Target sequence, the sulfurtransferase complex subunit TusD from Gammaproteobacteria: MQRISVLITSSPESLTACLDAVAFCRAAIDEGQSIDQIFFYQAGVYHANGLMDASANEVDLTKAWQSLAAEHAIPLLVCVGAASKRGVVDAEQATQAGLPQHNLFEPFKQVGLGEFFTLLHNSTKLVQF

Starting binder sequence, a nanobody (VHH): EVQLVESGGGLVQPGGSLRLSCAASGFTFSDYFMGWFRQAPGQEREFVALIDNSGDSTDYSDSAKGRFTISRDNAKNTVYLQMNSLKPEDTGVYFCAAAEILAVGGSVDVNFYWGQGTQVTVSS

In silico complex, binder last:
Amino acid sequence: MQRISVLITSSPESLTACLDAVAFCRAAIDEGQSIDQIFFYQAGVYHANGLMDASANEVDLTKAWQSLAAEHAIPLLVCVGAASKRGVVDAEQATQAGLPQHNLFEPFKQVGLGEFFTLLHNSTKLVQF
Amino acid sequence: EVQLVESGGGLVQPGGSLRLSCAASGFTFSDYFMGWFRQAPGQEREFVALIDNSGDSTDYSDSAKGRFTISRDNAKNTVYLQMNSLKPEDTGVYFCAAAEILAVGGSVDVNFYWGQGTQVTVSS
């Protein structure tokens, strides 16, 4: 059984890469493998922006990640440094920084790169999109 | 062959400073996240600091924040840990670690590359 860390660096605007990532996670789970984390880094942090509005005829990648995580209890972790630089912040960070609003919501959770490394150390595979 | 060679450890008094270096070879240095971990006798190896492949993002353990600074020089294939205001509880073997991040999507076996470690002793 593989224990997989998934790293998302592609923006949700890179639709093909991101659909491939969701499909990969579903297929791996169907084969009896486990996903230890889905970690959003660099431009990938935009997946956690809960204020992005998908049109009715477009795939909503944020919802796809949320559904996958809810079905299989997979952590959706967002690099706090990369997210902050890109204006993706949760309620606590917005309050502490004096920002007027926040746009990162559960089940996405901000963590440091150290959390990524710690979880990766326990995985057998790293897959990057 | 990947090699990570730490240096700069030693004996220092509380409140003192040390600068650790880790020279890397055998891979494209700018494709790797670099980090420092430490291990006291009888303890598990614990995270200290991490820097991403570009050097733009860093992360620190709670015990290191405000006292330690990780940096990298991609031209010299070297990562550094500047340790200030050292305390006896910072004593341990410090390991350089490297984890590959693919430039484009792909799959790899998880391999953490580890150095041999360098001893840091903080004692009056």

The site on TusD has two main parts: a helix carrying Leu113, Phe116, Phe117, Leu120 and His121, with Tyr41 nearby, and a strand running from Lys125 to Phe129. The starting binder covers the helix with side chains from its three CDR loops and its framework, while CDR3 also pairs with the strand through backbone hydrogen bonds.

Residues are numbered sequentially along each chain, not by an antibody scheme. All structures and binding changes described here are computational predictions, not experimental observations.

## Candidate 1: position 106

What happens when the starting binder receives the CDR3 substitution Gly106 to Arg?

Result: The modelled interaction stays about the same, and the starting design remains the running best. Both residues make a backbone-to-backbone hydrogen bond with target Gln128, and the long arginine side chain adds no contact. The position appears to contribute mainly through its backbone.

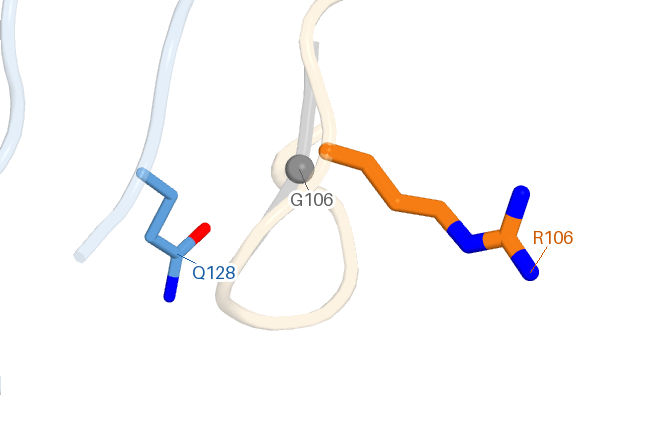
Gly106 to Arg beside target Gln128, with the old side chain in gray, the new one in orange and target residues in blue. Dashes in these pictures mark polar contacts in a single prediction; the discussion ignores those that don't recur across predictions.

## Candidate 2: position 112

How does the binder fare with Phe112 to Ile, further along CDR3?

Result: The modelled interaction gets stronger, making this the running best. Phenylalanine lies against target Phe117, Leu120 and His121, and isoleucine keeps only Phe117 and His121. Meanwhile binder Ala97 gains contact with target Phe117 as binder Phe33 loses it. The smaller branched side chain may fit the helix more comfortably, but the contacts alone do not explain the gain.

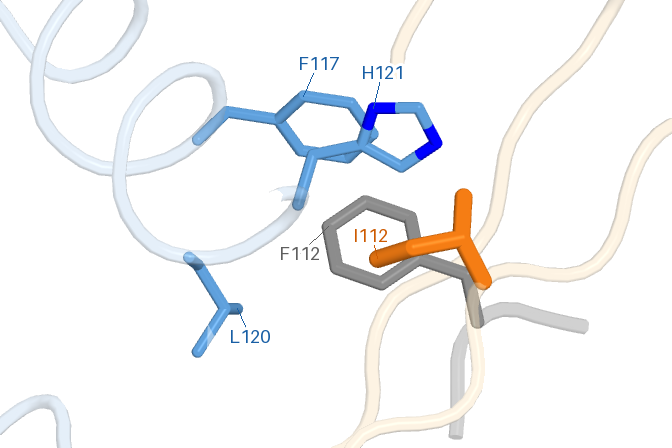
Phe112 to Ile, with target Phe117, Leu120 and His121.

## Candidate 3: position 50

What does Leu50 to Tyr do in the binder's CDR2?

Result: It makes the modelled interaction much weaker, so leucine stays. Tyrosine touches the same target residues, Leu113 and Phe117, but the packing around it changes. Binder Phe37 and Ala97 both lose target Phe117, and binder Phe33 trades target Phe116 for Phe117. The larger ring probably crowds a closely fitted hydrophobic cluster.

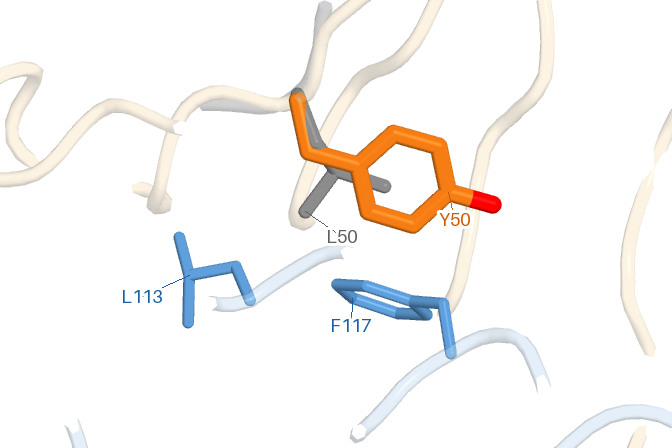
Leu50 to Tyr, with target Leu113 and Phe117.

## Candidate 4: position 59

What follows from Asp59 to Ser, also in CDR2?

Result: The modelled interaction gets far weaker, and the substitution is dropped. Aspartate rests against target Gly112 and Leu113 and hydrogen-bonds to the backbone of both Leu113 and Gly114. Serine keeps the packing and the Gly114 bond but loses the bond to Leu113. A carboxylate suits the exposed backbone NH groups at the start of a helix, and a short neutral hydroxyl is likely a poor replacement.

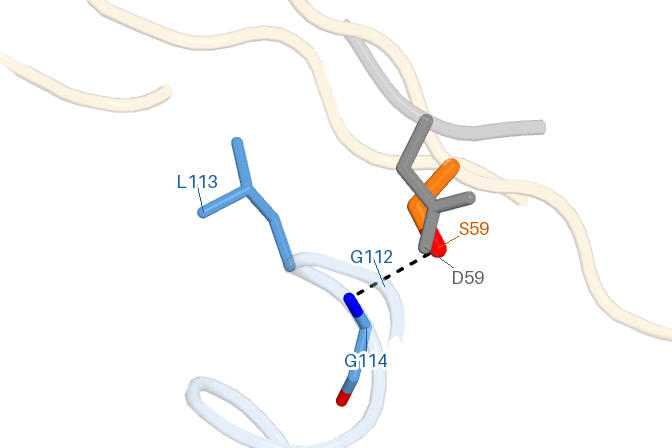
Asp59 to Ser, with target Gly112, Leu113 and Gly114.

## Candidate 5: position 57

How does the interface respond to Ser57 to Glu in the same loop?

Result: A stronger modelled interaction makes this the new running best. Serine only grazes the target. Glutamate lies against target Cys79, Gly81, Ala82 and Leu113, hydrogen-bonds to the Ala82 backbone and forms a salt bridge with Lys85. Its length and negative charge seem to engage a patch that serine leaves almost unused. Elsewhere, binder Ser107 picks up target Val127.

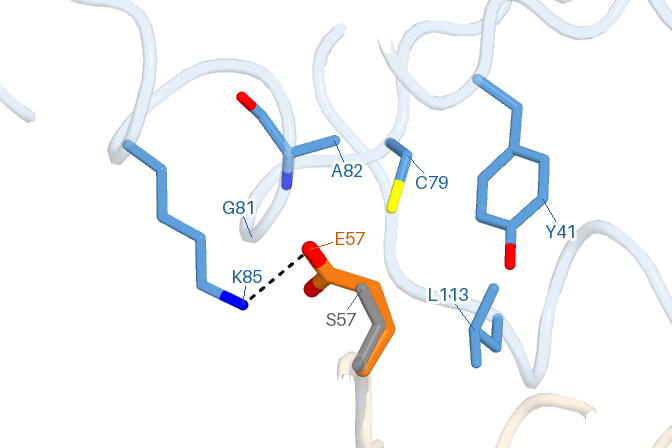
Ser57 to Glu, with target Cys79, Gly81, Ala82, Lys85 and Leu113.

## Candidate 6: position 50

What is the effect of Leu50 to Ala in the binder?

Result: There is little change in the modelled interaction, and the running best keeps leucine. Alanine still touches target Leu113 and Phe117, and binder Phe33 gains contact with Phe117, perhaps making up for the lost volume. Taken with the tyrosine candidate, this suggests that the position tolerates shrinking more readily than growth.

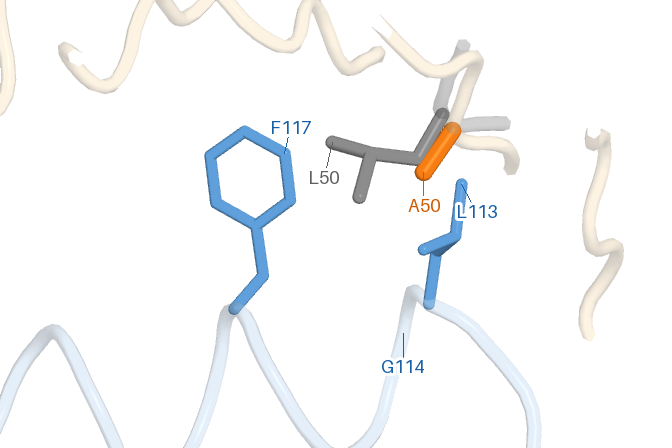
Leu50 to Ala, with target Leu113, Gly114 and Phe117.

## Candidate 7: position 112

Where does Ile112 to Ser in CDR3 leave the design?

Result: The modelled interaction becomes much weaker, so isoleucine is retained. Serine hydrogen-bonds to target His121 but gives up the packing against Phe117 and His121. Further away, binder Glu57 loses target Cys79 and Leu113. One polar bond apparently cannot replace nonpolar cover on this face of the helix.

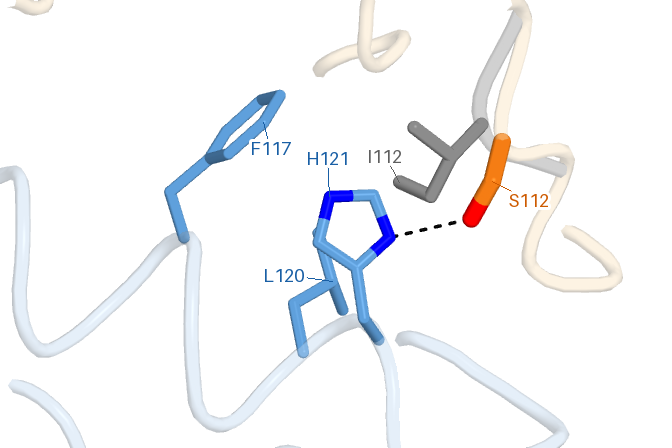
Ile112 to Ser, with target Phe117, Leu120 and His121.

## Candidate 8: position 104

What comes of Val104 to Pro in CDR3?

Result: The modelled interaction holds roughly level, and valine stays. Valine merely brushes target Gln128, whereas proline settles against Phe129. Binder Ser107, however, loses target Val127, so the two changes along the strand may offset each other.

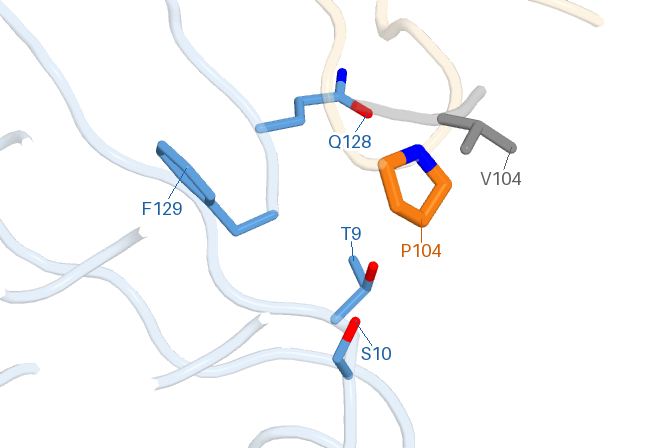
Val104 to Pro, with target Thr9, Ser10, Gln128 and Phe129.

## Candidate 9: position 109

How does Asp109 to Glu in CDR3 compare with the running best?

Result: The modelled interaction is essentially unchanged, and the substitution is not kept. Aspartate forms a salt bridge with target Lys125, while the longer glutamate makes only glancing contact with Thr124 and Lys125. That bridge seems to contribute little, as is common for charge pairs that compete with water.

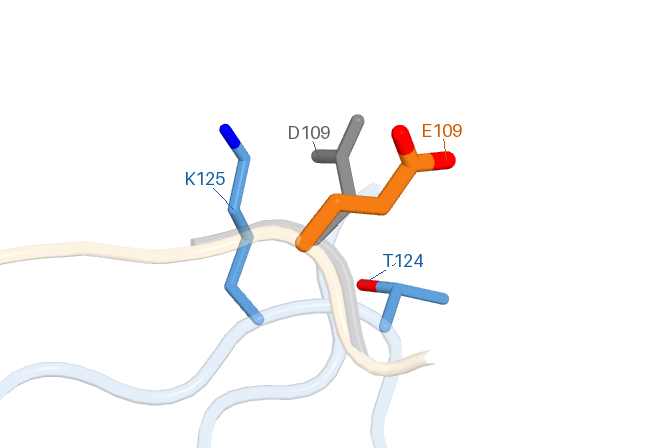
Asp109 to Glu, with target Thr124 and Lys125.

## Candidate 10: position 33

What happens with Phe33 to Tyr in the binder's CDR1?

Result: The modelled interaction weakens sharply, and phenylalanine stays. Phenylalanine touches target Tyr41, Leu113 and Phe116, but tyrosine keeps only Phe116. The two differ by one hydroxyl, which is probably hard to accommodate in this largely nonpolar pocket and may shift the ring.

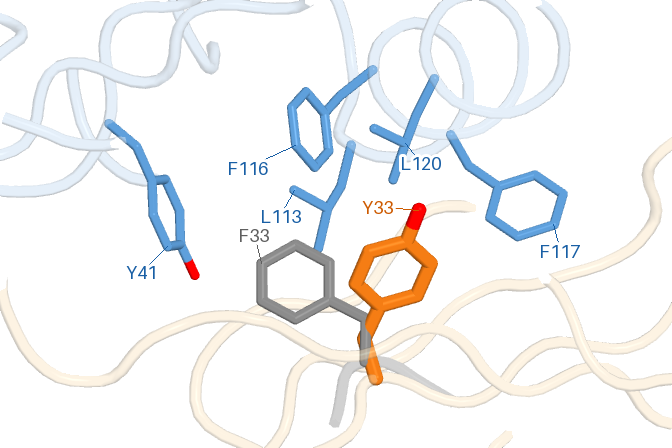
Phe33 to Tyr, with target Tyr41, Leu113, Phe116, Phe117 and Leu120.

## Candidate 11: position 33

And what does Phe33 to Trp do at the same binder position?

Result: It leaves the modelled interaction about where it was, so the running best stands. Tryptophan preserves the contacts with target Tyr41, Leu113 and Phe116. Since a larger ring fits, the trouble with tyrosine is more likely its hydroxyl than its size.

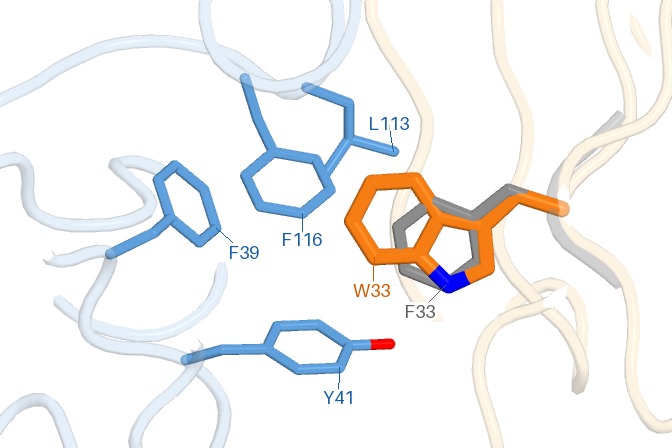
Phe33 to Trp, with target Phe39, Tyr41, Leu113 and Phe116.

## Candidate 12: position 107

How does the design respond to Ser107 to Trp in CDR3?

Result: No clear change appears in the modelled interaction, and serine is kept. Serine touches only target Val127, while tryptophan also reaches Ile4, Phe24 and Lys125. At the same time, binder Phe33 loses target Leu113 and binder Val110 loses target Leu126. Those losses may cancel the benefit of the wider footprint.

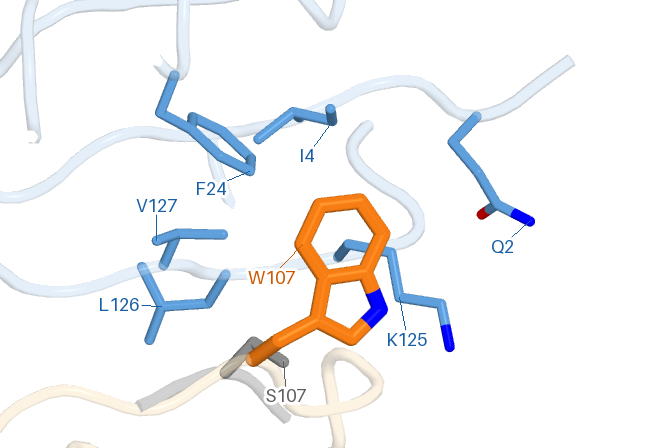
Ser107 to Trp, with target Ile4, Phe24, Lys125 and Val127.

## Candidate 13: position 110

What is the outcome of Val110 to Met, where CDR3 sits between the target's helix and strand?

Result: The modelled interaction gets weaker, so valine remains. Both residues touch target Leu120 and the stretch from Ser123 to Leu126, and both make a backbone hydrogen bond with Thr124. These contacts do not explain the drop, though flexible methionine may fit less snugly. Binder Ala103 loses its bond to target Gln128, but that also happens in candidates that hold level.

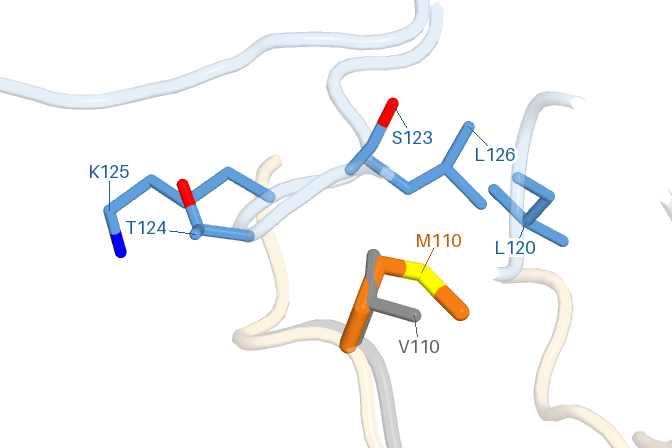
Val110 to Met, with target Leu120 and Ser123 through Leu126.

## Candidate 14: position 110

What about Val110 to Gly in the binder?

Result: Here too the modelled interaction is weaker, and the running best is unchanged. Glycine keeps the backbone bond to target Thr124 but loses all of valine's packing against Leu120 and Ser123 through Leu126. Backbone pairing thus appears to supply only part of this position's value.

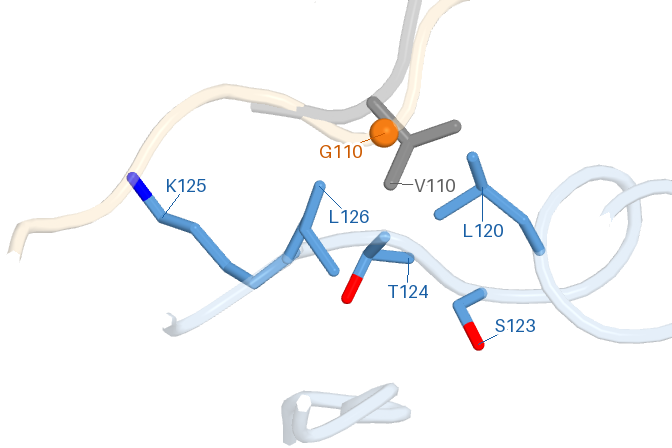
Val110 to Gly, with target Leu120 and Ser123 through Leu126.

## Candidate 15: position 33

How does the binder fare with Phe33 to Lys in CDR1?

Result: The modelled interaction gets far weaker, and the substitution is discarded. The variant cannot be placed reliably on the target, so its contacts are unknown. A plausible reason is that lysine brings a charge to where an aromatic ring lay among target Tyr41, Leu113 and Phe116.

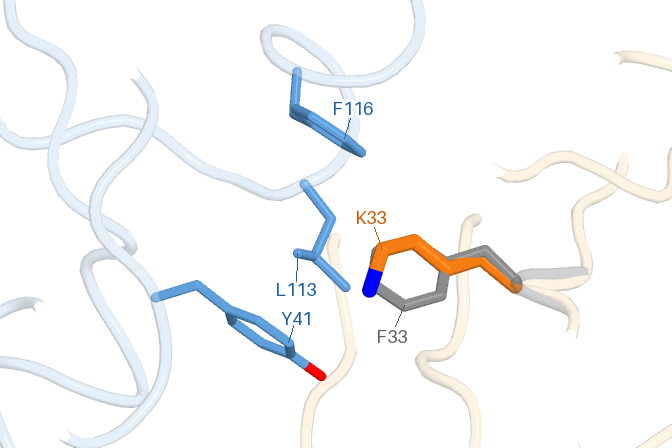
Phe33 to Lys, overlaid on the earlier design's pose, with target Tyr41, Leu113 and Phe116.

## Candidate 16: position 102

What follows from Leu102 to Pro in CDR3?

Result: The modelled interaction strengthens, and this candidate becomes the running best. Proline keeps the backbone hydrogen bond to target Gln128 but rests against Leu126, whereas leucine rested against Gln128. Binder Val104 gains target Gln128 and Phe129, although binder Ala103 loses its Gln128 bond. Proline restricts the backbone and may hold the loop in a shape that suits the strand.

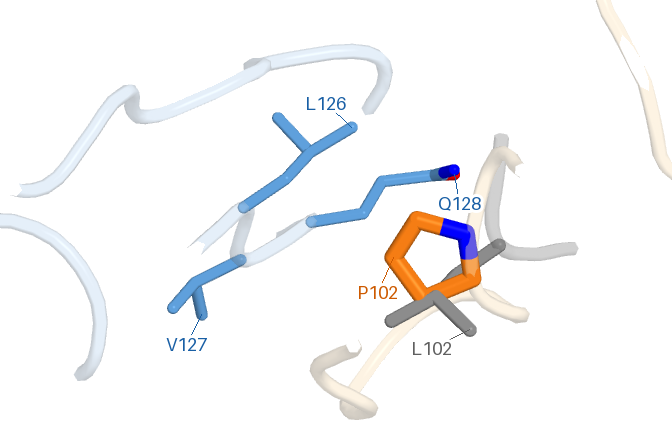
Leu102 to Pro, with target Leu126, Val127 and Gln128.

## The final design

The best design overall has this sequence: EVQLVESGGGLVQPGGSLRLSCAASGFTFSDYFMGWFRQAPGQEREFVALIDNSGDETDYSDSAKGRFTISRDNAKNTVYLQMNSLKPEDTGVYFCAAAEIPAVGGSVDVNIYWGQGTQVTVSS

It carries Ser57 to Glu, Leu102 to Pro and Phe112 to Ile. Its modelled interaction is much stronger than that of the starting binder, and its interface is predicted with confidence.

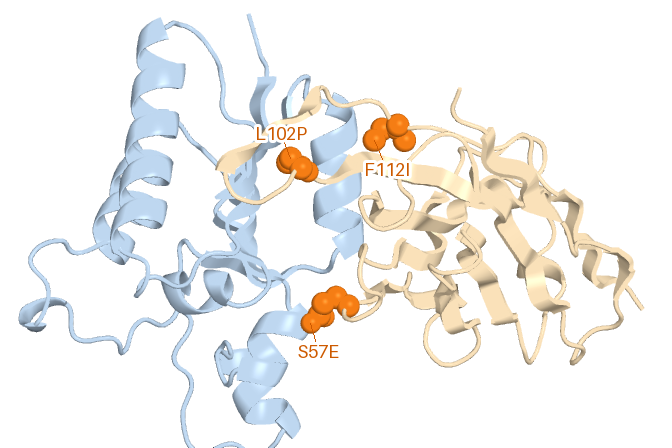
The whole final complex, with the target in pale blue, the binder in pale orange and the side chains that differ from the start as orange spheres.

## What does TusD want from a binder?

Over the target's helix, the predictions favor nonpolar side chains of suitable shape. Binder position 33 takes phenylalanine or tryptophan, position 50 leucine or alanine, and position 112 isoleucine in preference to phenylalanine. At position 110, valine does better than either methionine or glycine.

They also favor two acidic residues in CDR2: Asp59 to meet the backbone of target Leu113 and Gly114, and Glu57 to reach target Ala82 and Lys85. Along the target's strand, the favored design keeps the CDR3 backbone pairing and has proline at binder position 102. The substitutions tried at binder positions 104, 106, 107 and 109 make little difference, even when they add contacts.

The predictions argue against tyrosine or lysine at binder position 33, tyrosine at 50, and serine at 59 or 112. In general terms, they favor keeping polar groups out of the hydrophobic cluster and placing carboxylates where the target offers backbone NH groups to receive them.